# Side-chain replacements in a minibinder against a Fido domain-containing protein

The target is a Fido domain-containing protein from Aminipila luticellarii.

Target sequence: MNENGAQNLHPILLAAYAHKRLVDIHPFTDGNGRTARLLMNLILINKGYCAVSIPPVLRHEYIEALQIAQSKVKPSVELFNQLIAECELEAQKDYLRMFRIS

Starting minibinder: SDEALQFILMLFVALGLSPEDFLRFVEALASGASRARLTSVLRSMIAGRRISRRVRRLFRELERARRRSPGDPDMSLVFDIFREVLRELARRQ

Predicted complex (target, then binder):
Amino acid sequence: MNENGAQNLHPILLAAYAHKRLVDIHPFTDGNGRTARLLMNLILINKGYCAVSIPPVLRHEYIEALQIAQSKVKPSVELFNQLIAECELEAQKDYLRMFRIS
Amino acid sequence: SDEALQFILMLFVALGLSPEDFLRFVEALASGASRARLTSVLRSMIAGRRISRRVRRLFRELERARRRSPGDPDMSLVFDIFREVLRELARRQ
């Protein structure tokens, strides 16, 4: 896509895209999830967003969302993008709570 | 290995390279590009960049990680490529 396409994605969507892209590339023999999450967070921070983590309670949902995004029949990134956006929202809420307390 | 890939990412960030540059490099790596081709691609990407204190620290950590994993071909490949390219860049500074 040109500058008006994929490169103009909302920062959360761009970060999720980069995460999925790295997992799809699979450059080494083992899963690349830890580095993919790091890449995603570097993009988010560079764009002024909070870093996110996938809490253990959402691990199954996170794996399933990636599997659906990688489906060969009808791939969809909607669940994965939604999960990342929800985690970012929670991170921003936590950040704001910290400032209200102090 | 996750560790080898993480070193590539951290060094790219420290060298001021973009997420797109990182993804293109790892795509070439995954497609089976030769060491010589990967070295040439990286050399082109970092032409004119400065070797910061952070880059030097990360390369030292990469060297240590390689020593801890002597049978890891991914770590050896990453170390060899960055050693060659960073030595060249340092000679120009």

All structures and affinity changes here are computed predictions, with no experimental measurement behind them.

## 1. Leu23Lys and Ala30Gly

Predicted affinity decreases sharply. In the starting design, the first incumbent, both positions lie in helix 2: Leu23 nestles among the target's Ala18, Arg21, Leu22 and Leu39, and Ala30 meets its Pro27. The mutant cannot be placed reliably. Lysine brings charge to a largely nonpolar patch and glycine can loosen a helix, so either could be responsible.

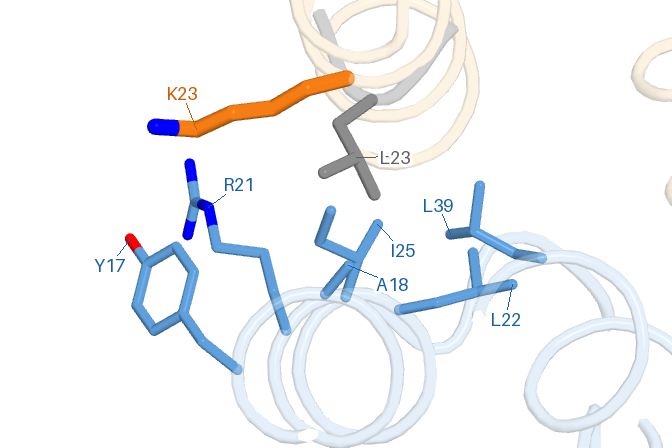
Leu23Lys overlaid on the earlier pose near target Ala18, Arg21, Leu22 and Leu39, with the old side chain gray, the new one orange and target residues blue. In every panel, a dashed line is a polar contact in that particular model; some don't hold up in repeat predictions, and the text doesn't count them.

## 2. Asp2Asn and Asp74Glu

The pair increases predicted affinity and becomes the incumbent. In the binder's N-terminal loop, Asp2 lay against target Arg34; Asn2 instead touches Gly31 and forms a backbone hydrogen bond with Asp30. In helix 5, Glu74 keeps the contact with target Phe28 and adds a hydrogen bond to the Thr29 backbone. Removing a negative charge near Asp30 may help, as may glutamate's longer reach.

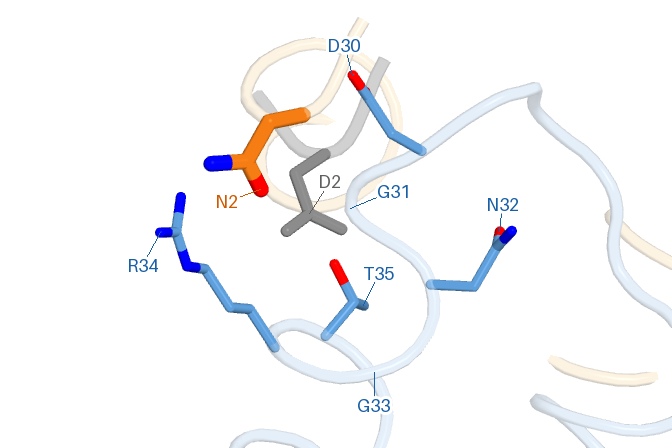
Asp2Asn beside target Asp30, Gly31 and Arg34.

## 3. Asn2Ser and Val26Asn

A large decrease in predicted affinity follows, and the binding mode becomes uncertain. Asn2 had engaged target Asp30 and Gly31, while Val26 in helix 2 covered target Ile25 and Pro27. A polar amide seems poorly suited to that hydrophobic surface, though the serine may contribute too.

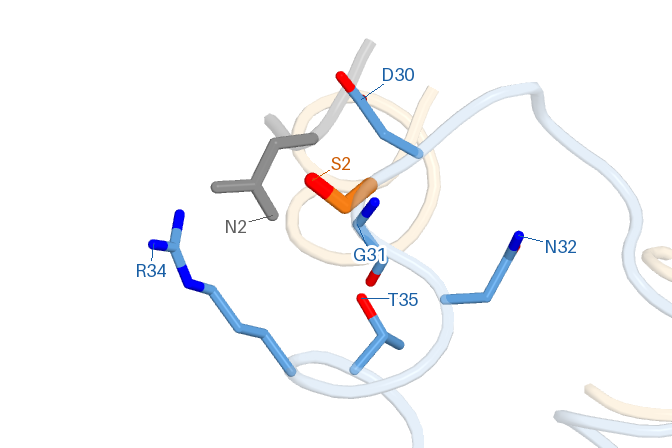
Asn2Ser overlaid on the earlier pose near target Asp30 and Gly31.

## 4. Arg24Met

Predicted affinity decreases. Arg24 in helix 2 only grazes target Glu3 and Arg21, and methionine grazes just Arg21. Elsewhere, the binder's Asn2 and Glu74 lose their hydrogen bonds, and its Ile8 leaves target Phe28. Losing a positive charge near Glu3 might matter, but these faint local contacts explain little.

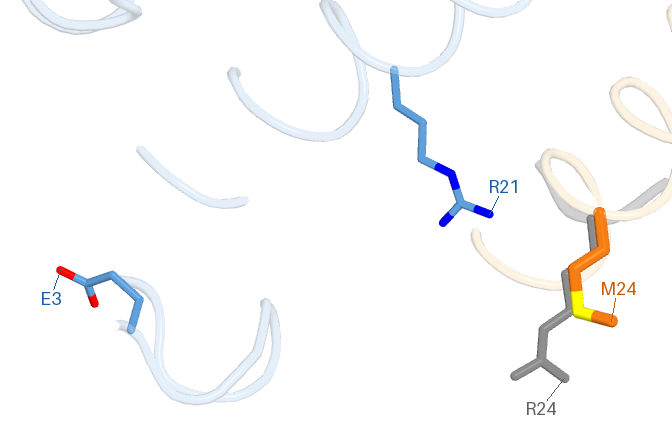
Arg24Met near target Glu3 and Arg21.

## 5. Met10Ile

This replacement greatly decreases predicted affinity. Neither side chain at this helix 1 position holds a consistent target contact, yet the binder's Asn2, Ile8 and Leu9 let go of target Asp30, Phe28 and Thr35, respectively. The effect looks indirect, perhaps a shift of helix 1 around the β-branched isoleucine.

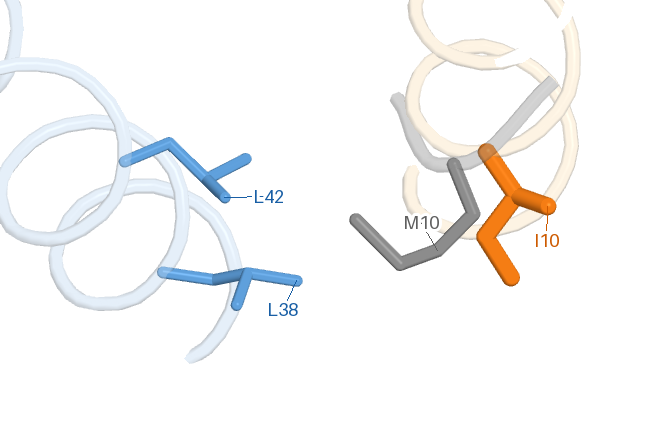
Met10Ile with target Leu38 and Leu42.

## 6. Ala4Ile and Leu23Ala

Together these bring a steep decrease in predicted affinity. No dependable pose remains. Ala4 in helix 1 sat against target Phe28, where isoleucine could be crowded. Alanine at 23 probably cannot fill the space leucine occupied between target Ala18, Leu22 and Leu39.

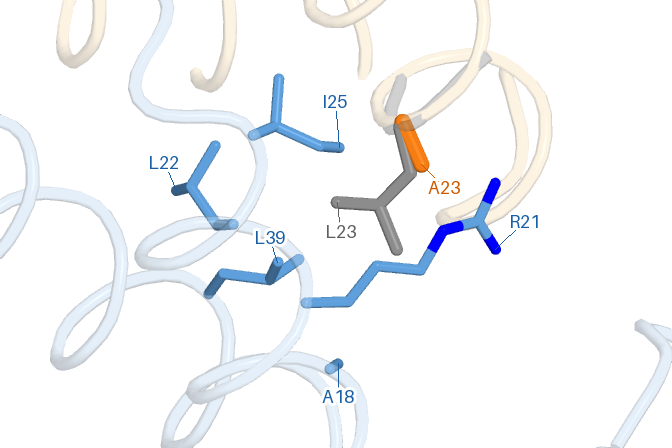
Leu23Ala overlaid on the earlier pose near target Ala18, Arg21, Leu22 and Leu39.

## 7. Phe22Pro and Leu29Met

Predicted affinity decreases substantially. Along helix 2, Phe22 had contacted target Leu22 and Leu39, and Leu29 had contacted Pro27 and Phe28; the mutant's placement is unresolved. Proline is the likelier cause, since it removes the aromatic ring and a backbone NH used in helical hydrogen bonding, but it is not tested alone.

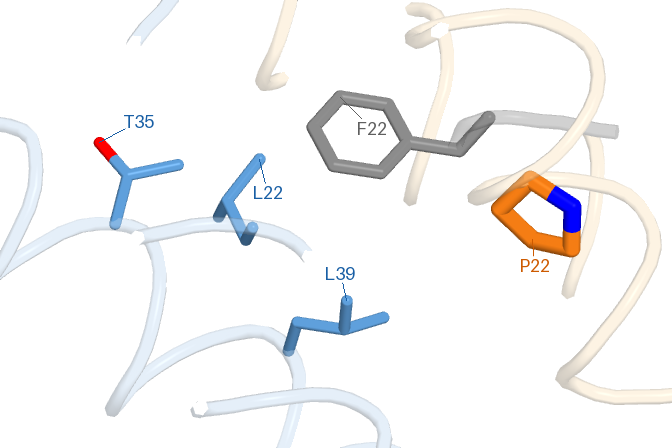
Phe22Pro with target Leu22, Thr35 and Leu39.

## 8. Val26Ile

The decrease in predicted affinity is large. Valine touched target Ile25 and Pro27, whereas isoleucine keeps only Pro27. The binder's Leu5 also loses target Leu22, Ile8 loses Phe28, and Asn2 loses its bond to Asp30. Both side chains are hydrophobic, so shape may be the issue: extra bulk on a stiff, branched side chain could unsettle the fit.

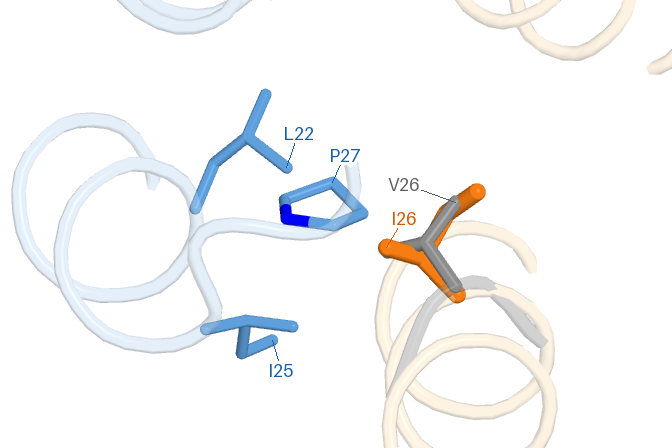
Val26Ile beside target Leu22, Ile25 and Pro27.

## 9. Gln6Glu

Predicted affinity increases, making this mutant the incumbent. Gln6 in helix 1 rested against target Thr35; Glu6 forms a salt bridge with Arg34 and lies along Leu38. The binder's Asn2 switches its backbone hydrogen bond from target Asp30 to Arg34 while still touching Asp30. With side-chain size nearly unchanged, charge pairing is the likely source of the gain.

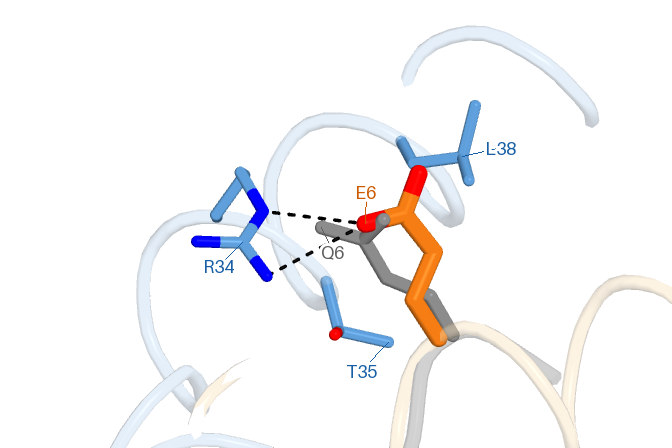
Gln6Glu with target Arg34, Thr35 and Leu38.

## 10. Leu29Phe

Predicted affinity is essentially unchanged, so the incumbent stays. Leucine touched target Pro27 and Phe28, and phenylalanine touches only Phe28. This part of helix 2 apparently accommodates a ring without benefiting from it.

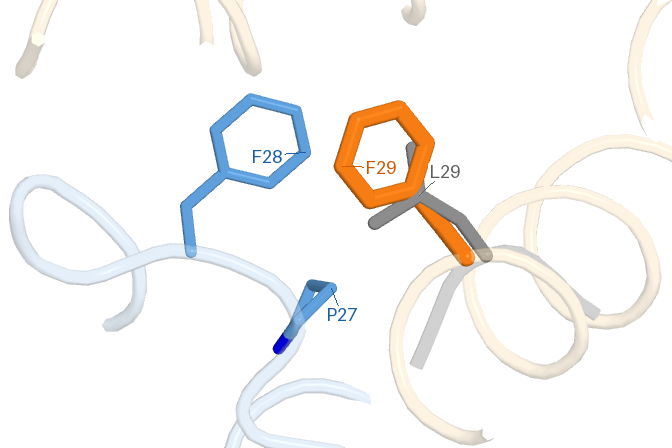
Leu29Phe beside target Pro27 and Phe28.

## 11. Leu5Phe

Here predicted affinity decreases. Leu5 in helix 1 fits among target Leu22, Pro27, Phe28, Asn32 and Thr35, but phenylalanine retains only Phe28. The binder's Ala4 and Ile8 lose target Phe28, although its Val26 gains that contact and its Phe22 reaches Thr35. The ring is probably too bulky for this recess.

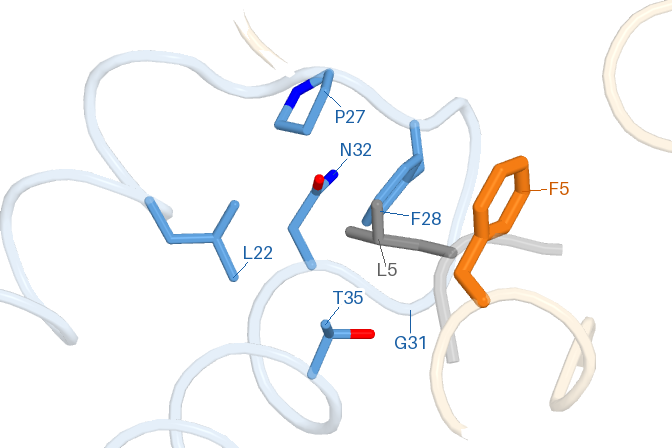
Leu5Phe among target Leu22, Pro27, Phe28, Asn32 and Thr35.

## 12. Ala4Thr and Leu9His

The result is a major decrease in predicted affinity. Leu9 in helix 1 had occupied the patch formed by target Thr35, Leu38, Leu39 and Leu42. The binder now adopts a different pose, with His9 against target Gln7 and Thr4 lacking Ala4's contact with Phe28. A polar imidazole plausibly suits the leucine-rich patch poorly, though threonine's share is unknown.

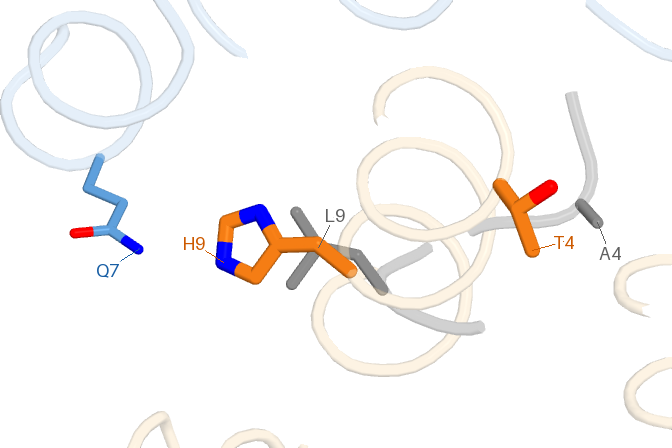
Leu9His and Ala4Thr near target Gln7, with the old binder overlaid on the new pose.

## 13. Ala4Met and Leu5Thr

Predicted affinity holds about level, and neither replacement is kept. Met4 gives up alanine's contact with target Phe28. Thr5 loses much of leucine's packing but keeps Phe28 and hydrogen-bonds to target Thr35. The binder's Val26 and Met75 gain Phe28 as its Ile8 loses it. The new hydrogen bond and repacking may offset the smaller side chain at 5.

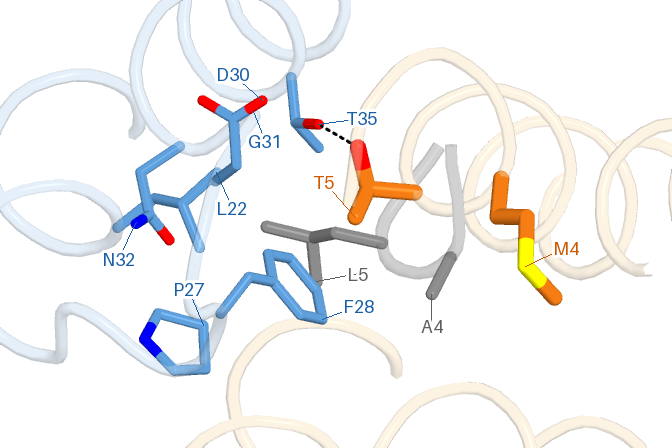
Leu5Thr, made together with Ala4Met, near target Phe28 and Thr35.

## 14. Glu20Met and Val26Met

An increase in predicted affinity makes this the new incumbent. In helix 2, position 20 trades a salt bridge with target Arg21 for contacts with Glu3 and Gln7. Position 26 keeps target Pro27 and exchanges Ile25 for Leu22. The binder's Arg24 gains a hydrogen bond to target Asn4 and its Asn2 regains one to Asp30, while Leu5, Met10 and Leu29 lose some packing. Flexible, unbranched methionine may fit at 26 where isoleucine did not, but neither replacement can be credited alone.

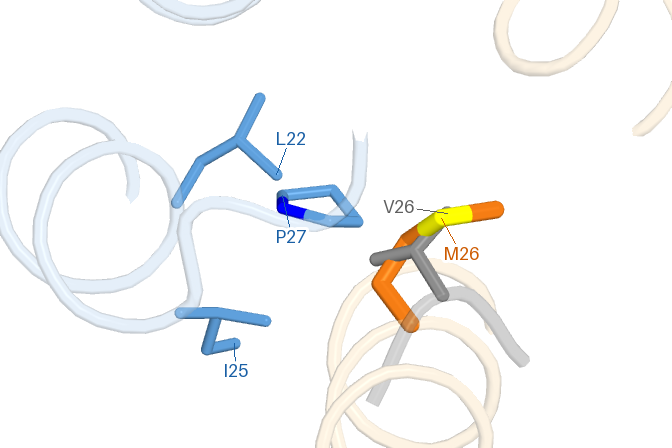
Val26Met with target Leu22, Ile25 and Pro27.

## 15. Leu9Val and Leu23Arg

Predicted affinity decreases drastically, with no trustworthy pose. Both leucines had met target Leu39, one from each of the binder's first two helices. Valine shortens the reach of position 9, while arginine at 23 puts positive charge by nonpolar residues and target Arg21. Either could disrupt this core.

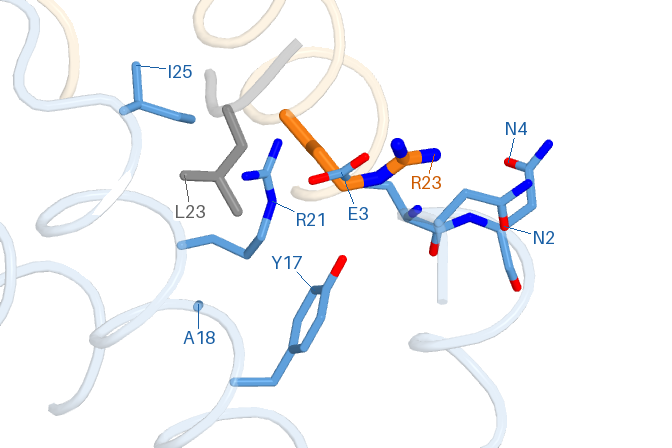
Leu23Arg overlaid on the earlier pose near target Tyr17, Ala18, Arg21 and Ile25.

## 16. Met10Trp and Glu74Val

These replacements decrease predicted affinity. Met10 only brushed target Leu38, whereas tryptophan rests on Leu38 and Leu42. Val74 touches target Phe28, as glutamate did, and the binder's Asn2 loses its hydrogen bond to Asp30. The added hydrophobic contact brings no net gain, and the contacts do not reveal which replacement is costly.

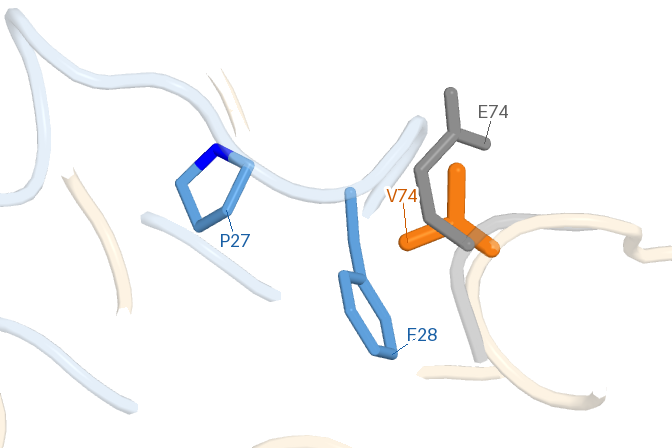
Glu74Val beside target Pro27 and Phe28.

## 17. Met26Arg and Asp72Glu

Predicted affinity shows a severe decrease, and the complex is poorly defined. Met26 had covered target Leu22 and Pro27, while the binder's loop residue Asp72 only skimmed Thr29. Charge on that nonpolar patch seems a likelier cause than the conservative loop replacement.

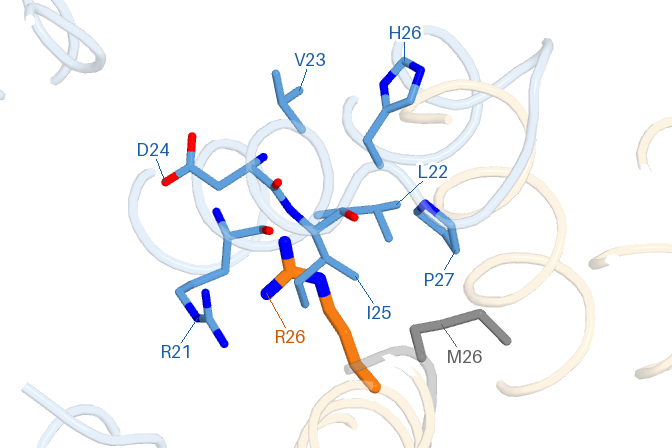
Met26Arg overlaid on the earlier pose near target Leu22, Ile25 and Pro27.

## 18. Phe22Leu

On its own, this replacement strongly decreases predicted affinity. The binder's Phe22 spanned target Leu22, Thr35 and Leu39; leucine reaches only Leu39. Binder Asn2 also loses its backbone hydrogen bonds to target Asp30 and Arg34, and Leu5 leaves Pro27. The ring's breadth appears necessary to seat the interface.

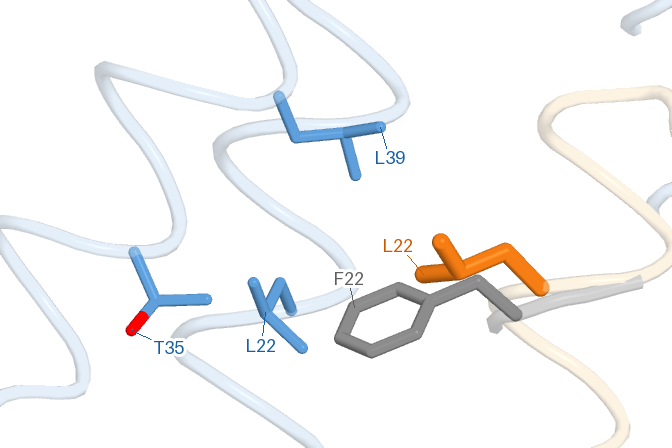
Phe22Leu with target Leu22, Thr35 and Leu39.

## The final design and what the target favors

The best design is mutant 14, carrying Asp2Asn, Gln6Glu, Glu20Met, Val26Met and Asp74Glu. Its predicted affinity is far above that of the start, and its interface is confidently modelled.

Final sequence: SNEALEFILMLFVALGLSPMDFLRFMEALASGASRARLTSVLRSMIAGRRISRRVRRLFRELERARRRSPGDPEMSLVFDIFREVLRELARRQ

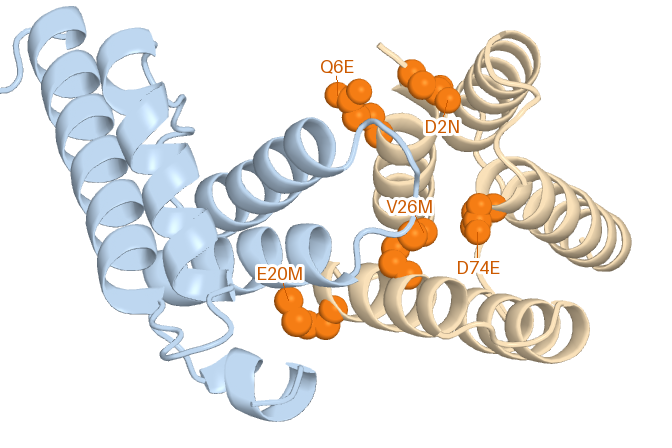
The final complex, with the target pale blue, the binder pale orange and side chains that differ from the start as orange spheres.

The predictions favor a closely fitted hydrophobic core on the binder's first two helices. Leu9 and Leu23 flank target Leu39, Phe22 spans target Leu22, Thr35 and Leu39, and Met26 covers target Leu22 and Pro27. Leu5 fills the recess beside target Phe28, where threonine is tolerated in one pairing but phenylalanine fares worse.

Around that core, the clearest gain comes from binder Glu6 pairing with target Arg34. Asn2 near target Asp30 and Glu74 near Phe28 are favored as a pair, as are Met20 and Met26. Binder Arg24 and Met10 are worth keeping, although their contacts were slight when tested.

The predictions argue against polar or charged side chains at binder positions 9, 23 and 26, and against shrinking 9 or 23, though that evidence comes from paired replacements. Single replacements show that hydrophobicity alone is not enough: leucine at 22 and isoleucine at 10 or 26 each sharply decrease predicted affinity.